Interviewer: The target is an immunity protein 40 domain-containing protein from Bacteroidales, and the site is a set of strands with neighbouring loops and a helix. The binder is a nanobody, numbered sequentially rather than by an antibody scheme.

Target: MKKYYSLMELGIDAYAFPKQQALIIISKLKEKYVPILGGDVYCLNNRLITDSYDSWYCNLEAGETQQHFVERSCLVAKKYIENYPENDIVKKLFSIVTETDIFKYIE

Starting binder: EVQLVESGGGVVQPGGSLRLSCAASGFSIKHALLSWVRQAPGKGPEWVSYINHDESEKRYADSVKGRFTISRDNSKNTLYLQMNSLRPEDTALYYCAKPMVFGGGLVFDLSSQGTLVTVSS

Modelled complex:
Amino acid sequence: MKKYYSLMELGIDAYAFPKQQALIIISKLKEKYVPILGGDVYCLNNRLITDSYDSWYCNLEAGETQQHFVERSCLVAKKYIENYPENDIVKKLFSIVTETDIFKYIE
Amino acid sequence: EVQLVESGGGVVQPGGSLRLSCAASGFSIKHALLSWVRQAPGKGPEWVSYINHDESEKRYADSVKGRFTISRDNSKNTLYLQMNSLRPEDTALYYCAKPMVFGGGLVFDLSSQGTLVTVSS
Repeated sequence: MKKYYSLMELGIDAYAFPKQQALIIISKLKEKYVPILGGDVYCLNNRLITDSYDSWYCNLEAGETQQHFVERSCLVAKKYIENYPENDIVKKLFSIVTETDIFKYIE
Repeated sequence: EVQLVESGGGVVQPGGSLRLSCAASGFSIKHALLSWVRQAPGKGPEWVSYINHDESEKRYADSVKGRFTISRDNSKNTLYLQMNSLRPEDTALYYCAKPMVFGGGLVFDLSSQGTLVTVSS
């Protein structure tokens, strides 16, 4: 599998990542103190990318510091992706949404 | 075939209660973020509430906090909104949605057509 996939065939100007790569990106975002606002899940079946209609979202809470939000939001993303079911036939791809472009974190 | 269908709207007096339901078909909500949105006459859409896949996070617009409760029943593939202490300003078309996170909360992969809630004497 590639490290990332373009979502342009779905009309989305973004990328999605396999589970292992997504977890690496989350670790880098946490290290750089970048909170994760959420993401969407896609299916990869024999080169075809389709929408799974699954997502997660994480908002800043009232009274929460930015530092705590970074740690909490990265943990929420990590848990969602780690626990997301996969099989041998239909692989899953995860987009990761931040306030800034994440492309510089995927190398 | 992928759709969200809402029900439970109607006319109610101020201080009353209504429960909205939103049934999903063609996909499982088990891992989905879901939300309620409302649109008052002559206004743009207003986000009301969202709920994470496992109910670990529920959020509400300030205008409805303490009065509305979002919930889900994954075994019935259904999202709910319990609306208590209703006010005339809650009058709106209410619809459920599966938002795209990429679009900032008001861009939707999928939304229902809406059910009208009217709060008046």

Designer: Every structure and outcome here is computed, and none comes from measurement.

Interviewer: Does p.Gly105Leu make it a weaker binder?

Designer: No, a stronger one is predicted. Glycine has no steady contact, whereas leucine rests against target Tyr57, probably burying part of the ring. This becomes the best design so far.

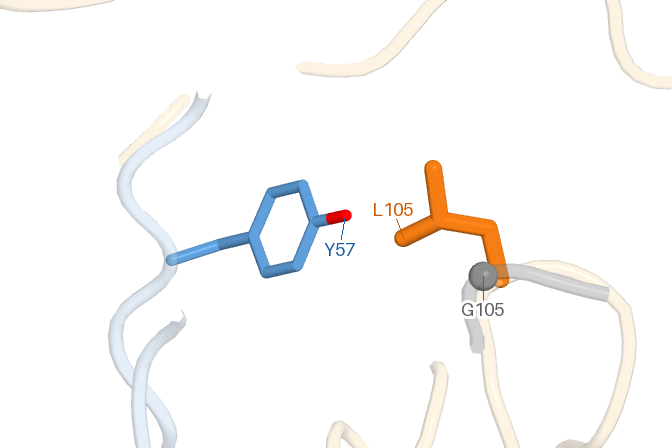
The edit p.Gly105Leu beside target Tyr57, with the old residue gray, the new orange and the target blue. In every panel, a dashed line is a polar contact in that particular model; some don't hold up in repeat predictions, and the text doesn't count them.

Interviewer: True or false: adding p.Phe27Lys and p.Glu57Trp weakens binding.

Designer: True, greatly in the prediction, so neither stays. Position 27 trades packing against target Tyr53 for a hydrogen bond to target Ser52's backbone. Position 57 loses its bond to target Asn59 and meets target Tyr57 and Glu61. Either edit could be responsible.

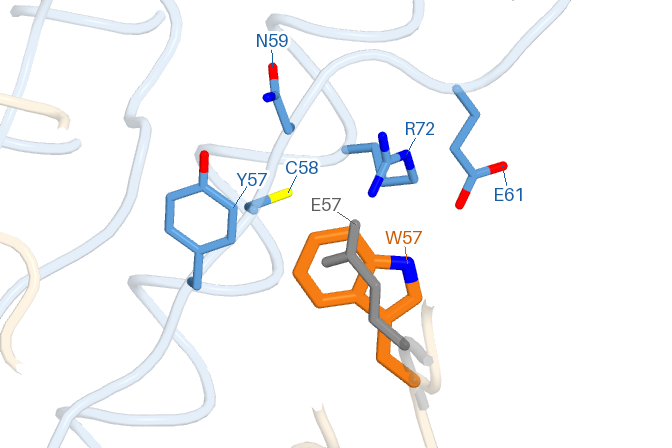
The edit p.Glu57Trp near target Tyr57, Asn59 and Glu61.

Interviewer: Would a mutant with p.Tyr50Ile and p.Leu105Tyr bind better or worse than the best design so far?

Designer: Neither; predicted binding is about the same. Both replacements still lie against target Tyr57, which suggests that different bulky groups can cover it. They are not kept.

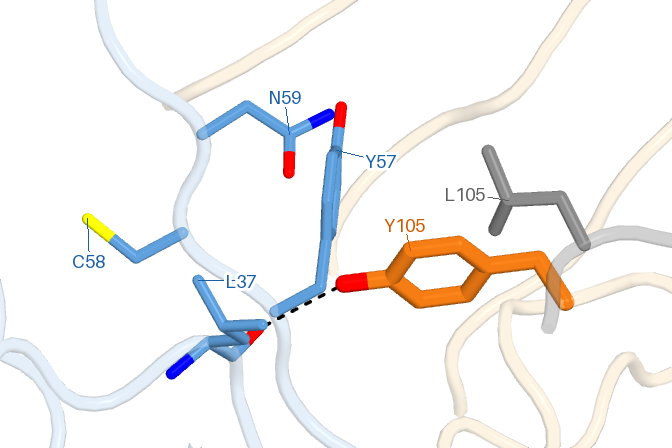
The edit p.Leu105Tyr near target Leu37, Tyr57 and Asn59.

Interviewer: Tell me plainly whether p.His31Met with p.Ala32Lys helps or harms.

Designer: It harms predicted binding badly and is dropped. Binder His31 nestles against target Asp54, Tyr80, Tyr84 and Pro85, while binder Ala32 only grazes the surface. The mutant cannot be placed reliably, so its contacts offer no explanation.

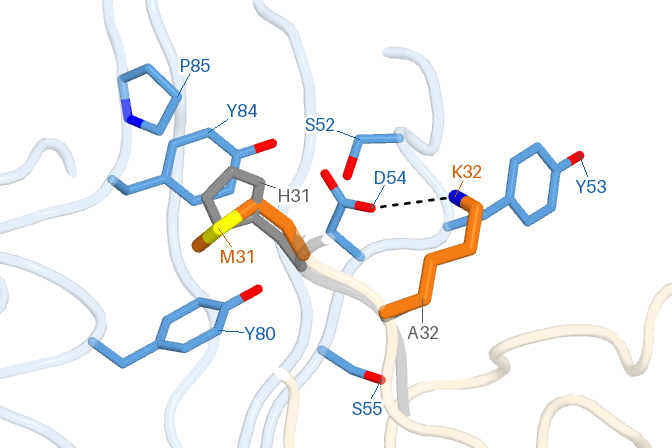
The edits p.His31Met and p.Ala32Lys near target Asp54, Tyr80 and Tyr84.

Interviewer: Would p.Val101Arg leave it binding any differently?

Designer: Yes, far more weakly as modelled, so valine stays. It fits against target Gly38, Gly39, Tyr57 and Val97, its backbone hydrogen-bonding to target Asp40. The mutant's placement is uncertain, but a long, charged side chain probably cannot fit this close, largely nonpolar patch.

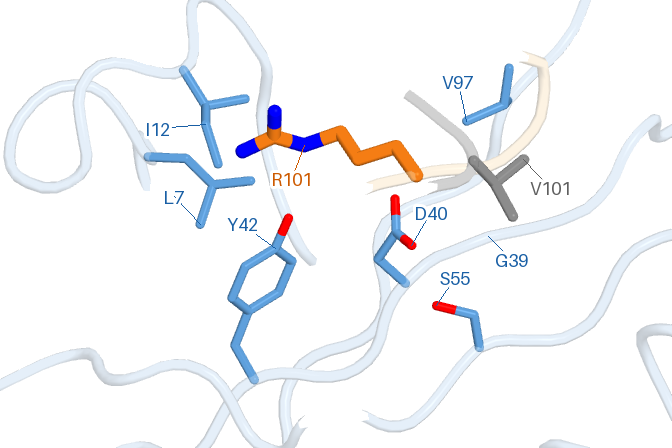
The edit p.Val101Arg, laid onto the earlier pose, near target Gly39, Asp40 and Val97.

Interviewer: Would you expect p.Leu33Val with p.Arg59Ile to loosen its hold?

Designer: Yes, the predicted hold loosens, and both are dropped. Binder Val33 still touches target Ser55 and Tyr57 and adds Trp56, but binder Leu105 loses its packing. Position 59 also gives up hydrogen bonds to the target backbone at Asn59 and Leu60, which isoleucine's side chain cannot make.

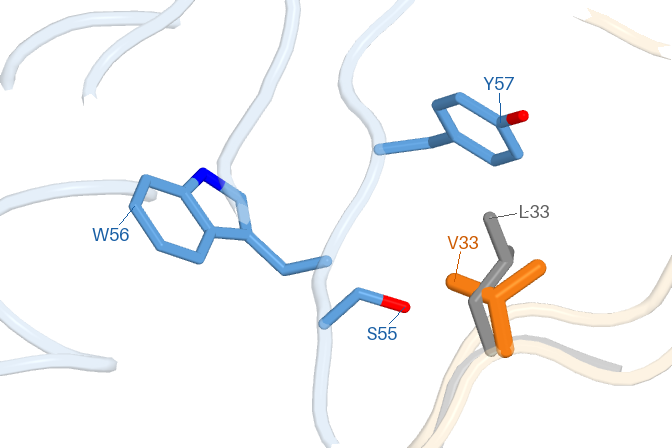
The edit p.Leu33Val beside target Ser55, Trp56 and Tyr57.

Interviewer: Does p.Lys98Val make it a weaker binder?

Designer: Yes, much weaker by prediction, so lysine stays. It forms a salt bridge with target Asp40, hydrogen-bonds to Ser55 and lies along Tyr53 and Asp54. Valine presumably lacks the reach and polar tip, though the mutant has no dependable bound structure.

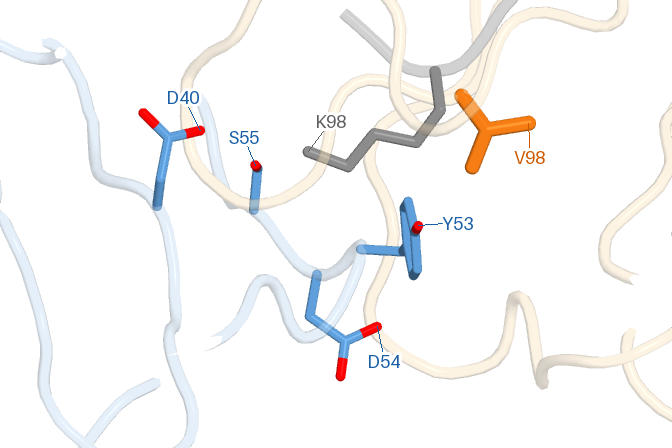
The edit p.Lys98Val, laid onto the earlier pose, near target Asp40, Tyr53 and Ser55.

Interviewer: True or false: with p.Leu33Ile, it no longer binds as well.

Designer: True, it is predicted to bind less well, so leucine stays. Isoleucine adds contact with target Trp56 but loses the backbone-to-backbone hydrogen bond with target Ser55. Branching next to the backbone may fit poorly against this strand.

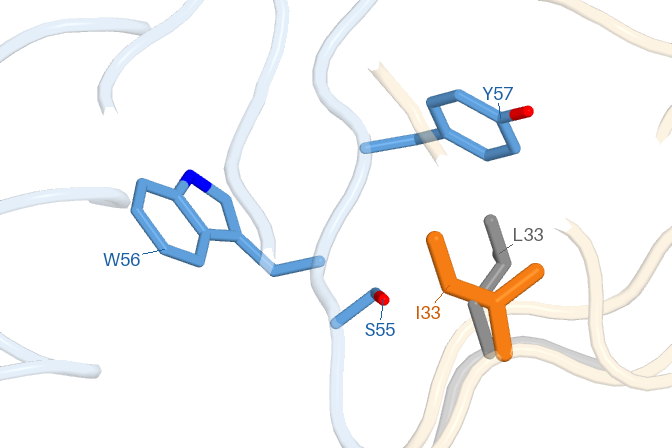
The edit p.Leu33Ile beside target Ser55, Trp56 and Tyr57.

Interviewer: Would the p.Ser28Asn mutant bind better or worse?

Designer: About the same, as computed. Both side chains merely brush target Asp54, so little seems to be at stake. Serine remains.

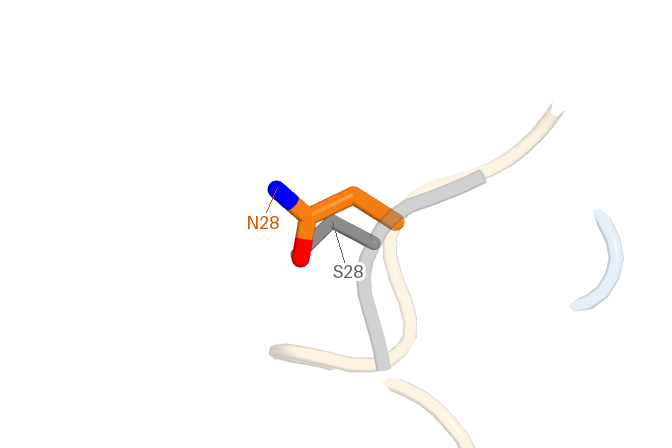
The edit p.Ser28Asn, with no target residue close enough to draw.

Interviewer: Tell me plainly whether p.Phe102Val with p.Asp109Asn helps or harms.

Designer: It helps predicted binding, and both carry forward. Binder Asn109 hydrogen-bonds to target Asp51, where aspartate places two negative charges together. That relief may outweigh the losses, though the edits are not separated: position 102 keeps target Ile12 but loses Asp13 and Ala14, and binder Lys98 loses its salt bridge.

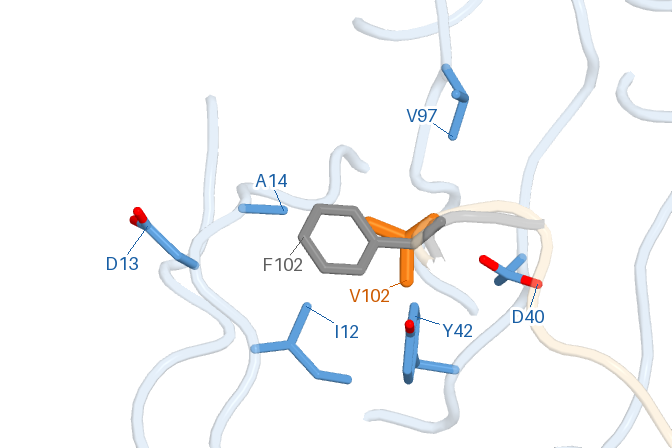
The edit p.Phe102Val near target Ile12, Asp13, Ala14 and Asp40.

Interviewer: Would p.Leu33Ser leave that design binding any differently?

Designer: Yes, far more weakly in the prediction, so it is dropped. Serine gains hydrogen bonds to target Ser55 but stops packing against it, and binder Leu105 comes away from target Tyr57. The extra bonds apparently cannot replace leucine's nonpolar bulk.

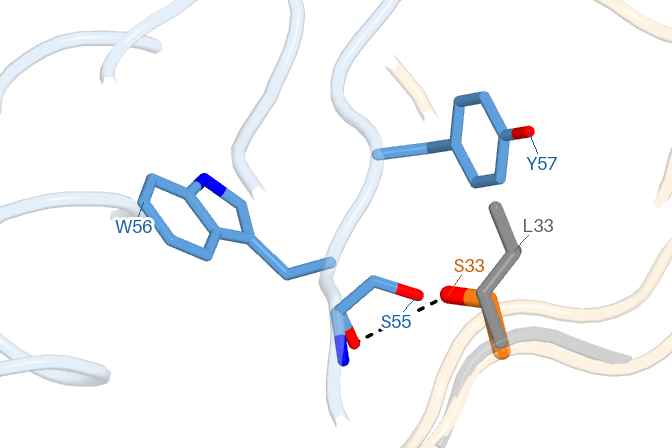
The edit p.Leu33Ser beside target Ser55, Trp56 and Tyr57.

Interviewer: Would you expect p.His31Arg with p.Glu57Asp to loosen its hold?

Designer: No, the modelled hold is essentially unchanged. Arginine preserves histidine's packing and backbone bonds. The shorter aspartate loses its hydrogen bond to target Asn59, while binder Tyr50 gains one, perhaps compensating. The pair is not adopted.

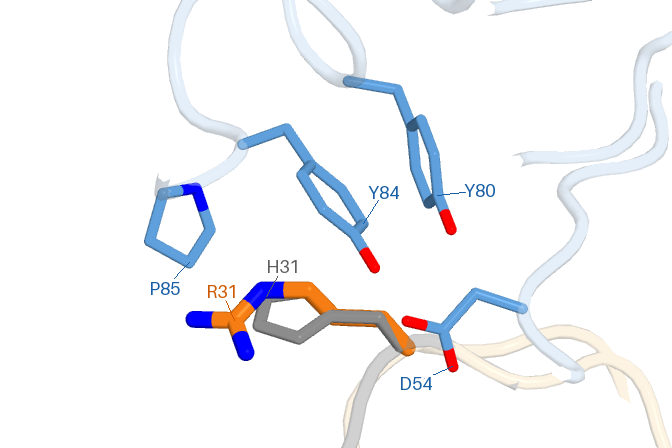
The edit p.His31Arg near target Asp54, Tyr80, Tyr84 and Pro85.

Interviewer: Do p.Leu105Gly and p.Asn109Asp make it a weaker binder?

Designer: Yes, a far weaker one is predicted, and neither is kept. Target Tyr57 loses its leucine cover, and a negative charge again sits near target Asp51. Both plausibly contribute, and the return of binder Lys98's salt bridge does not rescue the mutant.

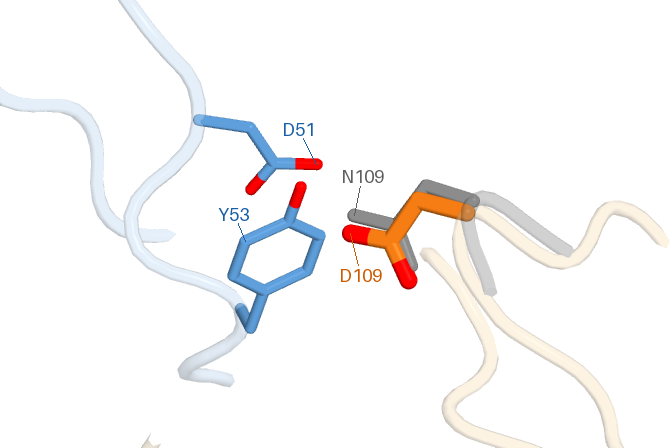
The edit p.Asn109Asp beside target Asp51 and Tyr53.

Interviewer: True or false: with p.Ser28Asp and p.Leu33Ile, it binds less well than the best design so far.

Designer: True, as predicted, so both are dropped. Position 28 still only skims target Asp54. Isoleucine again reaches target Trp56, while binder Glu57 and Arg59 lose contacts with target Asn59. Given its effect alone, isoleucine is the likelier cause.

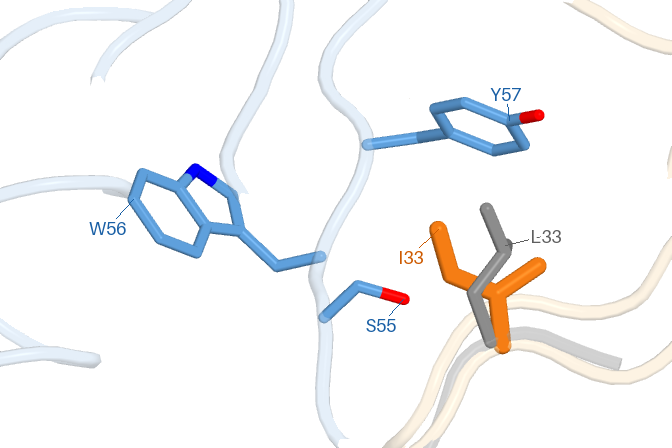
The edit p.Leu33Ile near target Ser55, Trp56 and Tyr57.

Interviewer: Would a mutant with p.Glu57Asp and p.Val102Tyr bind better or worse?

Designer: Better, by prediction, and both carry forward. Tyrosine spans target Ile12 and Ala14 and hydrogen-bonds to the backbone of Asp13, suiting a loop with nonpolar side chains and accessible backbone. Binder Tyr50 again bonds to target Asn59 as position 57 withdraws. The tyrosine at 102 may explain the gain, but this mutant does not isolate it.

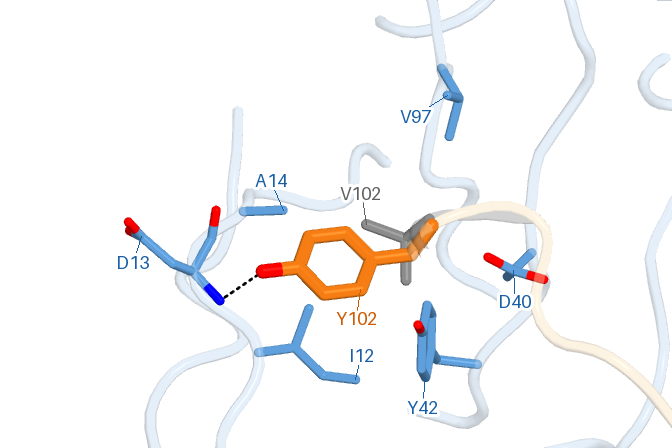
The edit p.Val102Tyr near target Ile12, Asp13, Ala14 and Asp40.

Interviewer: Tell me plainly whether p.Leu105Val with p.Leu110Ile helps or harms.

Designer: It harms predicted binding greatly, so both leucines stay. The shorter valine scarcely reaches target Tyr57, while position 110 keeps its contact with target Tyr53. That points toward lost reach at 105, without clearing the other edit.

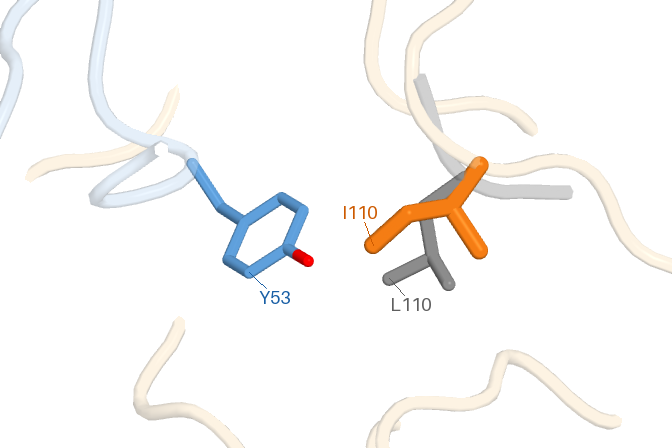
The edit p.Leu110Ile beside target Tyr53.

Interviewer: Would p.Tyr102Ser leave it binding any differently?

Designer: Yes, much more weakly as computed, so tyrosine stays. Serine adds a hydrogen bond to target Asp40 but abandons target Ile12, Asp13 and Ala14. This single edit suggests that reaching the loop matters more.

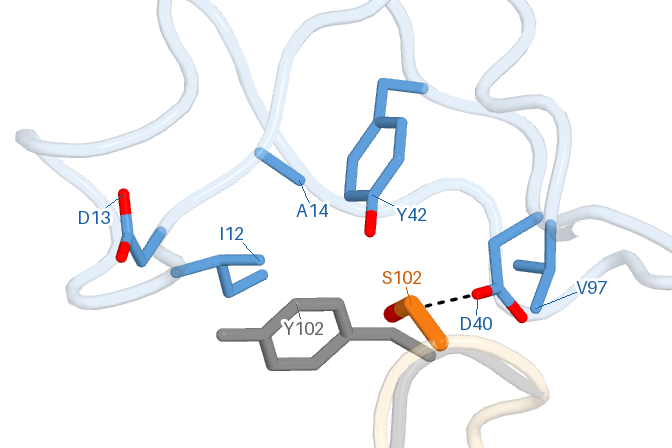
The edit p.Tyr102Ser near target Ile12, Asp13, Ala14 and Asp40.

Interviewer: Which design ranks highest overall?

Designer: The one carrying p.Glu57Asp, p.Phe102Tyr, p.Gly105Leu and p.Asp109Asn relative to the start. It is predicted to bind far better than that design, with a confidently modelled interface.

Its sequence: EVQLVESGGGVVQPGGSLRLSCAASGFSIKHALLSWVRQAPGKGPEWVSYINHDESDKRYADSVKGRFTISRDNSKNTLYLQMNSLRPEDTALYYCAKPMVYGGLLVFNLSSQGTLVTVSS

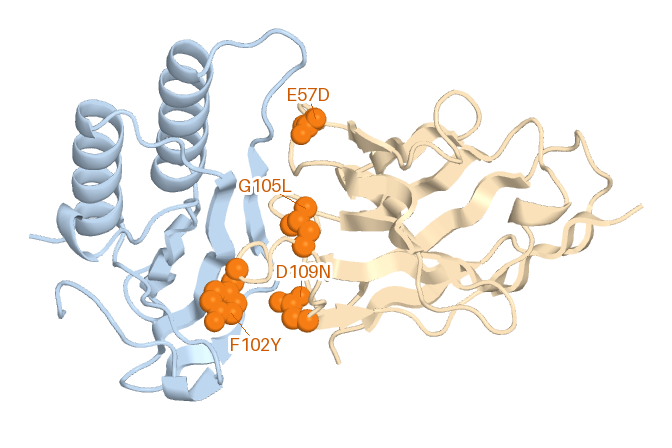
The final complex, with the target pale blue, the binder pale orange and side chains that differ from the start as orange spheres.

Interviewer: What does this target want from a binder?

Designer: The predictions favor well-fitted nonpolar side chains around target Tyr57: binder Leu33, a compact Val101, and something with leucine's reach at 105. They favor tyrosine at 102 for the target's Ile12 loop, lysine at 98 reaching target Ser55, and a neutral hydrogen-bonding partner at 109 for target Asp51. Histidine, or apparently arginine, serves at 31 against target Tyr80 and Tyr84, while binder Phe27 and Leu110 cover target Tyr53.

They disfavor small residues or branching next to the backbone at 33, valine at 98, arginine at 101 and serine at 102. Paired edits also argue against short side chains at 105 and negative charge at 109. Above all, they favor keeping close packing over trading it for extra hydrogen bonds.